# Fitting a minibinder to a basic site on a phage head closure protein

Arginine-rich surfaces pose a problem of balance: they offer salt bridges, but charged groups must give up water to form them, and nearby nonpolar side chains need different partners altogether. This site on a Lactiplantibacillus phage head closure protein combined arginines and a tyrosine on its strands with small nonpolar residues in a helix and a loop. The starting design was a 75-residue minibinder.

Target sequence: MQLKANRLNKRAEFGEMVAGDEVNPNTGDSIDVFQASFSRYAGRYSRSFSQQVEVAGTTLEDTSVIVIRHTDKINDQMKVKFDGDLYSVVSISSDDSTAVSYDLVTVRKYVVTHG

Starting design: SRRFTFEELKEFISRVDKKYDDAIRRFRSSVRATGEPISADAALAFMDRALREARKENPDFDDDEIFHDLMQFLQ

Predicted complex (target, then binder):
Amino acid sequence: MQLKANRLNKRAEFGEMVAGDEVNPNTGDSIDVFQASFSRYAGRYSRSFSQQVEVAGTTLEDTSVIVIRHTDKINDQMKVKFDGDLYSVVSISSDDSTAVSYDLVTVRKYVVTHG
Amino acid sequence: SRRFTFEELKEFISRVDKKYDDAIRRFRSSVRATGEPISADAALAFMDRALREARKENPDFDDDEIFHDLMQFLQ
């Protein structure tokens, strides 16, 4: 899929998991909640067929790619809330092949543990 | 395929928050230097460059809204 700025029409929130007020009644452990530190306009990158074949059977098979304009504020320790789902950042790749600079953020769905 | 003249882009420029003055000055200069109507993609590229240069002086500067505003103006 070709990267275009007009496809960045959703919001991605970047942040971390922090201890929430609720506790798991079975273990007594705090239930983590997502705390956003900033957000960016974002879109979903559609992998081509050949790209899908490249990740099949690898640890990246279950990942998705989120596109944002380039920023120095993100890192691979962050969580991302995007399009109603929570994700861990797996890797970040910058794409300078277009006139607008983009970051390709590879993410994997993150499940909050409730006990 | 639509192209935008410098005069059309000045309308957008006139609406921008003053906190973006450095980036807008750079953007205006880039557009003016072309001397001809430009595509939406070219305008967005000029804005991305202008914002990248402005961010060097303030790395925490959140510039995503002005870029999105330009994108919507060009639609």
């Amino acid at each position: 899929m070709q990267l275009k700025a007009n496809r960045l029409n959703k919001r991605a929130e970047f942040g971390e998991m922090v201890a929430g007020d609720e506790v798991n009644p079975n273990t007594g452990d705090s239930i983590d909640v997502f705390q956003a530190s900033f957000s960016r306009y974002a879109g979903r990158y559609s992998r081509s067929f050949s790209q899908q074949v490249e990740v099949a059977g690898t640890t990246l098979e279950d990942t998705s790619v989120i596109v944002i304009r380039h920023t120095d504020k993100i890192n691979d320790q962050m969580k991302v809330k995007f399009d109603g789902d929570l994700y861990s950042v797996v890797s970040i790749s910058s794409d300078d092949s277009t006139a607008v600079s983009y970051d390709l953020v590879t993410v994997r769905k993150y499940v909050v543990t409730h006990g | 395929s639509r192209r935008f003249t410098f005069e059309e882009l000045k309308e957008f420029i006139s609406r921008v928050d003053k906190k973006y003055d450095d980036a807008i000055r750079r953007f205006r200069s880039s557009v003016r230097a072309t001397g001809e109507p430009i595509s939406a993609d070219a305008a967005l590229a000029f804005m991305d460059r202008a914002l990248r240069e402005a961010r060097k002086e303030n790395p925490d500067f959140d510039d995503d809204e002005i870029f999105h505003d330009l994108m919507q103006f060009l639609q």

Every structure and outcome described here was computed, and none was measured. Each candidate carried several swaps and was compared with the working design, the best up to that point. Target residues are identified as such, and all others belong to the binder.

## R52K, D64V and E65D

The predicted effect of R52K, D64V and E65D on affinity was severely detrimental. In the starting design, D64 on helix 4 formed salt bridges with target R11, R40 and R69 and hydrogen-bonded to the backbone of target Y41. R52 and E65 hydrogen-bonded to target S101 and Y41, respectively. The candidate could not be placed reliably. Putting valine among those arginines was a plausible cause, though it was not tested separately.

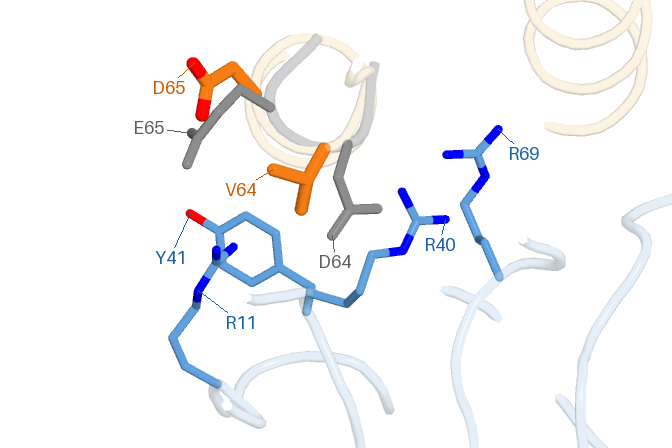
D64V and E65D on the earlier design's pose, with old side chains gray, new ones orange and target R11, R40, Y41 and R69 blue. In every panel, a dashed line is a polar contact in that particular model; the text goes by what most predictions agree on, which may be fewer bonds.

## A45G, E65R and H68F

Taken as a whole, the A45G, E65R and H68F candidate was predicted to bind more tightly than the starting design. On helix 4, F68 kept histidine's packing against target Y41 and also reached target N9, while R65 lay against the tyrosine that glutamate had hydrogen-bonded. On helix 3, glycine gave up alanine's packing on target A99.

Elsewhere, M71 reached target L8 and D62 paired with target K73, although D63 and D64 lost their salt bridges to target R69. Broader packing may have outweighed those losses. The candidate became the working design.

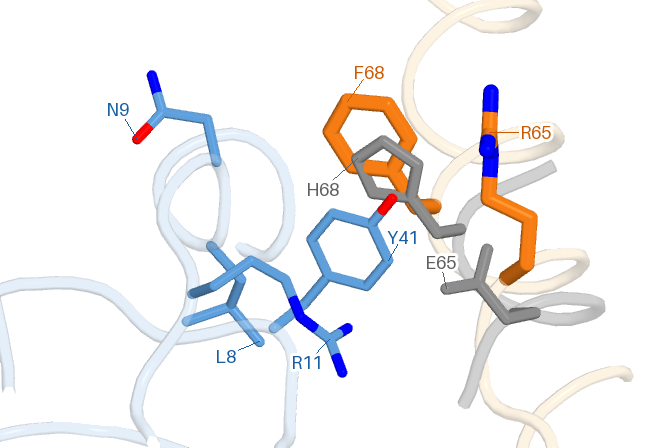
H68F and E65R beside target L8, N9, R11 and Y41.

## A42F, D48N and R52K

What A42F, D48N and R52K did to modelled binding was reduce it sharply. D48, on helix 3, had formed a salt bridge with target R69 and a hydrogen bond to the backbone of target S101. Neutral asparagine still rested on target V100 and hydrogen-bonded to the arginine, but lost the charge pairing and backbone bond, which probably mattered. F42 only grazed target A99, and K52 found no lasting partner.

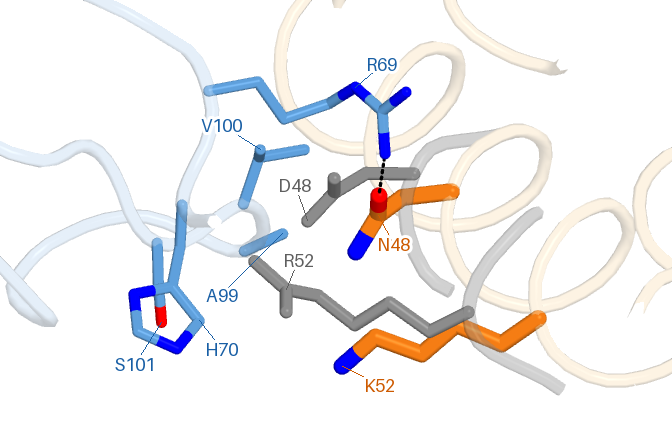
D48N and R52K near target R69, H70, V100 and S101.

## A42E, R55Q and D62P

The expected effect of A42E, R55Q and D62P on affinity was detrimental. Glutamine removed a positive charge on helix 3 near target R40 and K73, but proline removed the salt bridges that loop residue D62 had made with them. E42 remained at the fringe of target A99. Lost attraction might have outweighed the relief, but the contacts did not establish which swap was responsible.

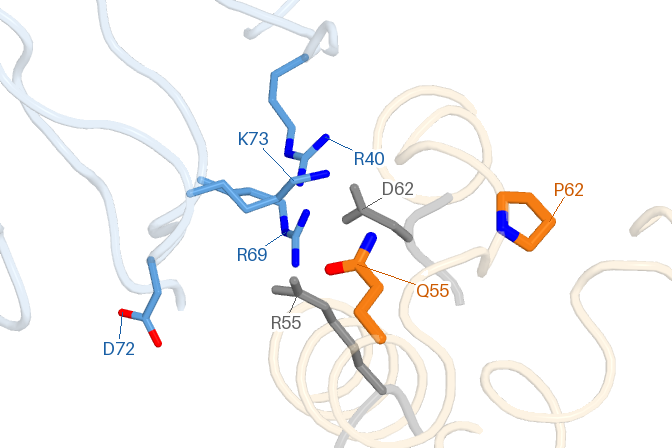
R55Q and D62P with target R40, R69, D72 and K73.

## A42K, D48F and F68D

The candidate carrying A42K, D48F and F68D was expected to bind far less tightly than the working design. No dependable pose emerged. The swaps took away both the carboxylate facing target R69 and the ring against target N9 and Y41, while adding a lysine at the rim. Either loss could have been costly.

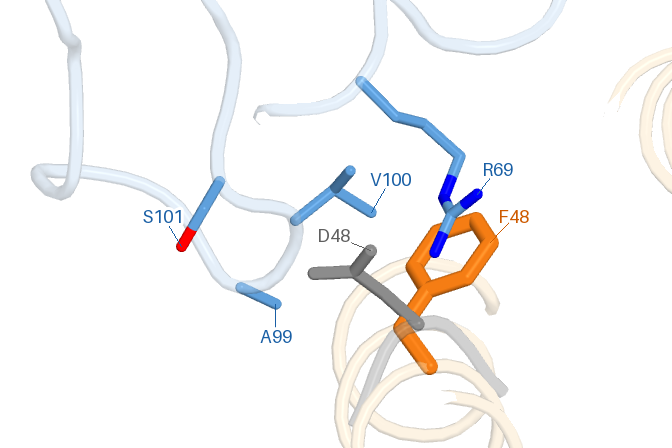
D48F laid onto the earlier pose, beside target R69, A99, V100 and S101.

## R52Q, D62P, R65E and I66L

Relative to the working design, R52Q, D62P, R65E and I66L improved predicted binding. R52 had come to lie near target R69, whereas neutral Q52 just brushed target S101. The restored E65 only skimmed target R11 and Y41, and position 66 made no steady contact before or after. Proline again removed the salt bridges of D62, but this time D63 gained one with target R40, plus a backbone hydrogen bond to target R69.

Shedding positive charge opposite a basic surface was a reasonable explanation, and D62P was evidently tolerable in this company. All four swaps were carried forward.

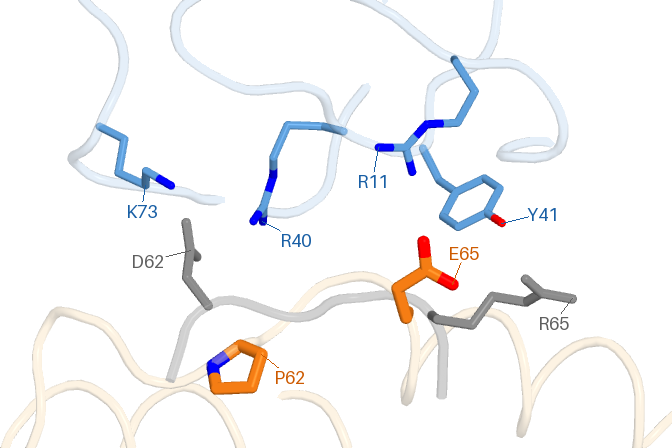
R65E and D62P with target R11, R40, Y41 and K73.

## T34Q, A42E and F61L

The computed effect of T34Q, A42E and F61L on affinity was strongly detrimental. T34 in helix 2, A42 in helix 3 and F61 in a loop had no persistent target contacts, yet the candidate had no trustworthy pose. The contacts did not explain this, although a disturbance of the binder's own fold was possible.

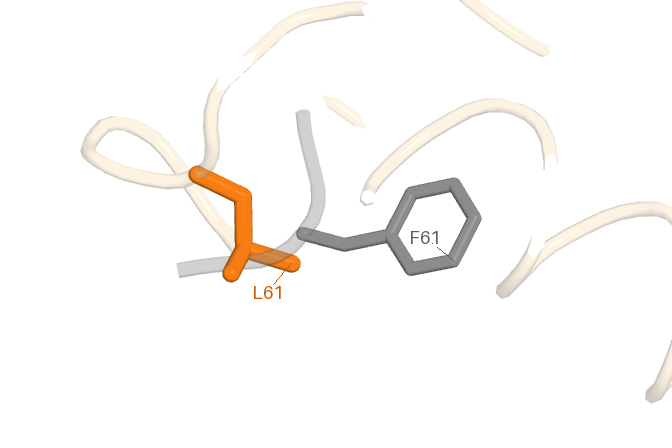
F61L laid onto the earlier pose, with no target residue close enough to draw.

## D41Y, F68E and M71R

Together, D41Y, F68E and M71R gave a candidate predicted to bind much less tightly than the working design. F68 had packed against target Y41 and M71 against target A5 and N6, while D41 was peripheral. The new placement was uncertain, but charged side chains were probably poor substitutes for this nonpolar face of helix 4, since burying them means stripping away water.

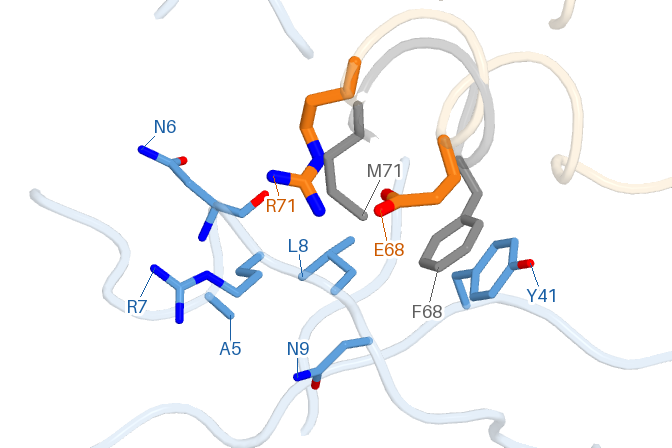
M71R and F68E with target A5, N6, L8, N9 and Y41.

## D48H, F67I and M71T

What D48H, F67I and M71T did to predicted binding was weaken it greatly. F67, on helix 4, had lain against target A5, R69 and V100, spanning separate parts of the site. Shorter, branched residues at 67 and 71 may have left gaps, while histidine removed the negative charge at 48. Without a credible pose, these remained inferences from the old contacts.

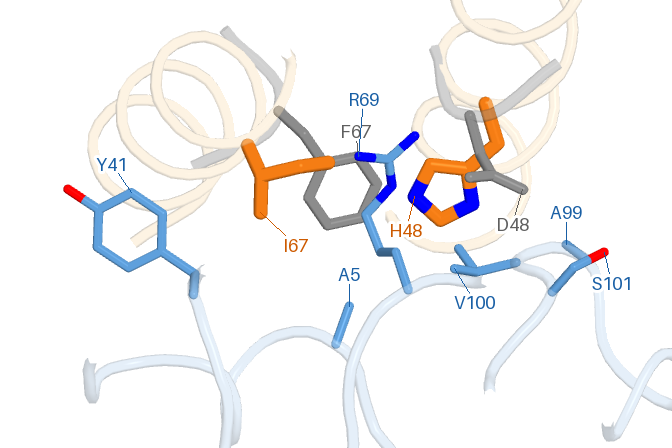
D48H and F67I on the earlier pose, with target A5, Y41, R69, V100 and S101.

## I38V, R55A and F68H

The modelled effect of I38V, R55A and F68H on affinity was beneficial. Histidine, restored at 68, kept a ring against target Y41, and loop position 38 still had no stable target contact. Alanine gave up a salt bridge that R55 had by then formed with target D72.

Nearby, D63 exchanged its backbone hydrogen bond to target R69 for a salt bridge, and D64 paired with target R40 and R69 in place of target R11. Removing R55 may have helped the aspartates engage those arginines, though no candidate isolated it. This became the working design.

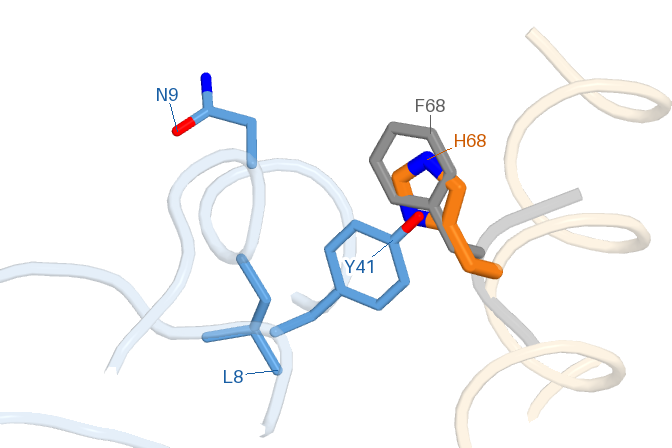
F68H beside target L8, N9 and Y41.

## D48N, L51F and D64M

As a set, D48N, L51F and D64M were expected to bind the target far less tightly than the residues they replaced. D48 and D64 had both paired with target R69, and D64 with target R40 as well, which neither neutral replacement could do. L51, on helix 3, had only lightly touched target R69. No reliable pose was found, plausibly because both helices lost an acidic anchor.

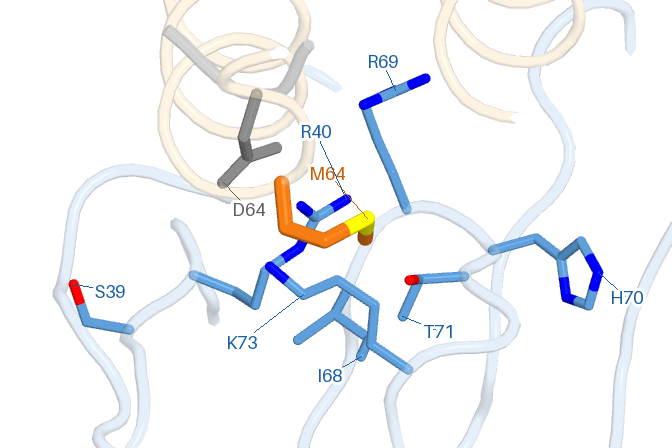
D64M laid onto the earlier pose, near target S39, R40, R69 and H70.

## D48H, D63E and D64T

Relative to the working design, D48H, D63E and D64T greatly reduced computed binding. Glutamate preserved the charge with which D63 had met target R40 and R69, but the carboxylates at 48 and 64 were gone. The candidate's position was unresolved, suggesting that an acid at 63 could not make up for them.

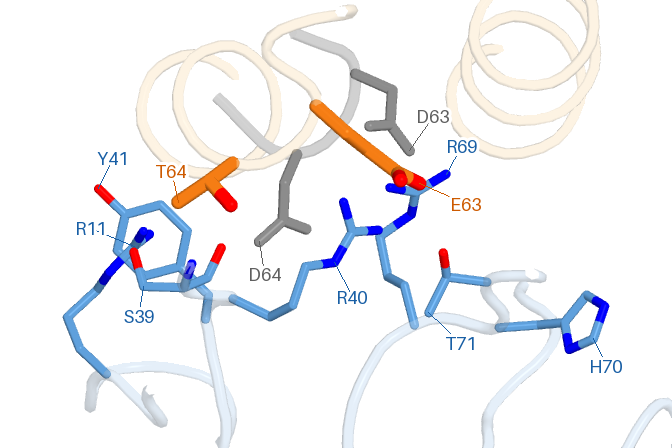
D64T and D63E on the earlier pose, with target R11, R40, Y41 and R69.

## P59E, F67Q and H68S

The predicted effect of P59E, F67Q and H68S on affinity was heavily detrimental. Loop residue P59 had scarcely reached target K73, whereas the rings at 67 and 68 had between them covered target A5, Y41, R69 and V100. No convincing pose emerged even with the interface aspartates intact, which suggested that charge pairing needed support from packing.

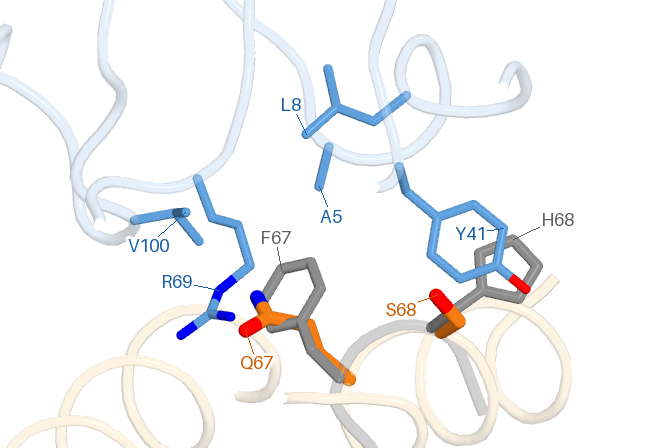
F67Q and H68S on the earlier pose, beside target A5, L8, Y41, R69 and V100.

## L44N, L51F and D64Y

The L44N, L51F and D64Y candidate was modelled as binding much less tightly than the working design. Both leucines had been marginal contacts, with L44 near target A5 and V100. Tyrosine put a bulky neutral ring where D64 had fitted against target R40 and Y41. That was a likely liability, but the pose was uncertain and the swaps on helix 3 could also have contributed.

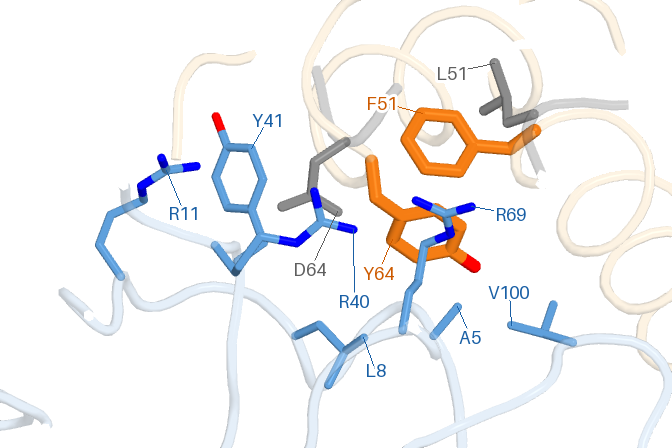
D64Y and L51F on the earlier pose, with target R11, R40, Y41, R69 and V100.

## L51F, D63E and D64E

What L51F, D63E and D64E did to expected binding was reduce it. E63 kept the salt bridges to target R40 and R69. E64 held on to target R40 and Y41 but paired with target R11 instead of R69. F51 had no lasting contact, while R49 gained a hydrogen bond to the backbone of target A99. Retaining the charges may have limited the damage, with either the longer acids or the phenylalanine fitting less well.

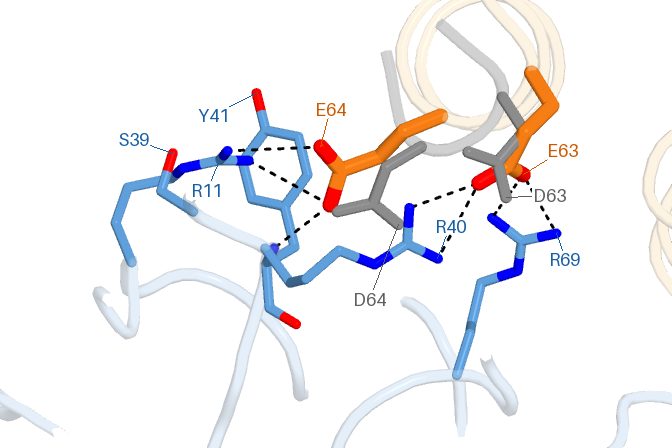
D64E and D63E among target R11, S39, R40, Y41 and R69.

## A42D, G45A and Q52R

The computed effect of A42D, G45A and Q52R on affinity was severely detrimental. Q52 had been hydrogen-bonding to the backbone of target H70. Arginine packed against that histidine instead and brought positive charge back near target R69. A45 regained packing on target A99, D42 had no steady partner, and D64 and E65 gained salt bridges to target R11. Repulsion at 52 or a less favorable fit at 45 may have outweighed the added contacts.

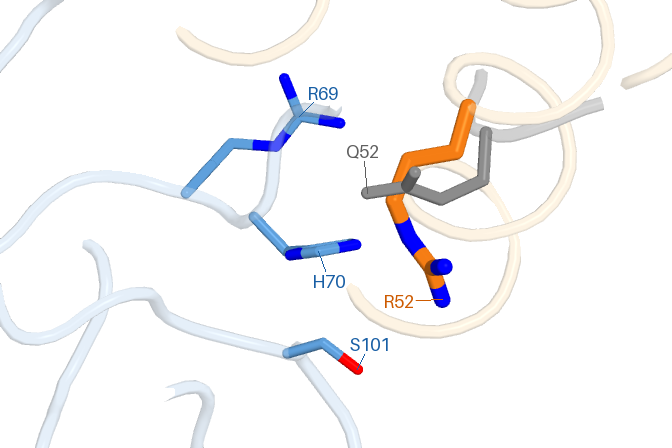
Q52R beside target R69, H70 and S101.

## D48E, L51I and E65K

Taken together, D48E, L51I and E65K were predicted to leave binding far weaker than in the working design. E48 retained the contacts with target V100 and S101 but lost the salt bridge to target R69, suggesting that length mattered as well as charge. I51 and K65 made only glancing contacts, though lysine added positive charge near a basic surface. D63 and D64 also lost their salt bridges to target R40, and Q52 its bond to target H70.

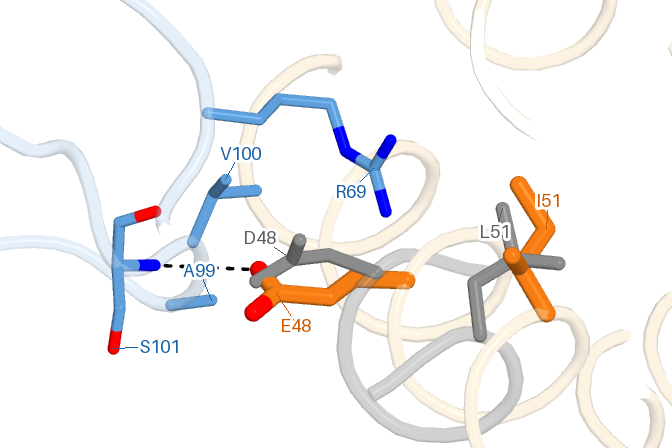
D48E and L51I with target R69, A99, V100 and S101.

## What the target wants from a binder

The best design overall came from the I38V, R55A and F68H candidate and was predicted to bind far better than the start, with a confidently modelled interface. Its net swaps were I38V, A45G, R52Q, R55A, D62P and I66L, as positions 65 and 68 had returned to their original residues.

Final design: SRRFTFEELKEFISRVDKKYDDAIRRFRSSVRATGEPVSADAALGFMDRALQEAAKENPDFPDDELFHDLMQFLQ

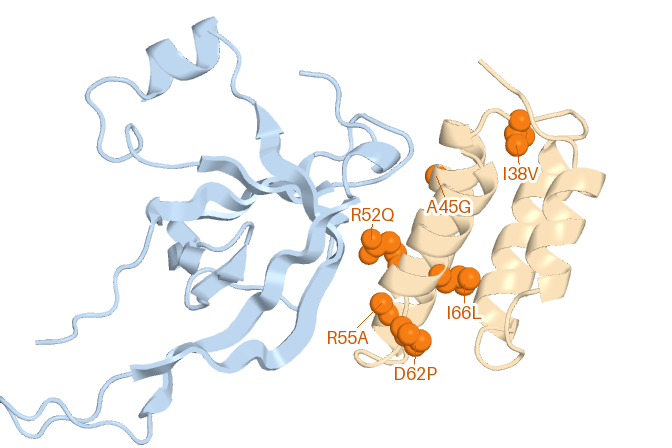
The whole final complex, with the target pale blue, the binder pale orange and side chains that differ from the start shown as orange spheres.

The predictions favored short acids on helices 3 and 4: D48 against target R69 and the backbone of target S101, and D63 and D64 against target R40 and R69, with D64 also holding the backbone of target Y41. Beside these, they favored F67 across target A5, R69 and V100, M71 on target A5 and N6, and a ring at 68, either histidine or phenylalanine, on target Y41. Around that core, the preferred design had neutral Q52 bonded to the backbone of target H70, and small residues at 45 and 55.

Because swaps always came in groups, these preferences were inferences. Within that limit, the predictions argued against neutralizing or lengthening the interface aspartates, replacing the packing residues with charged or small polar ones, and placing positive charge near target R69.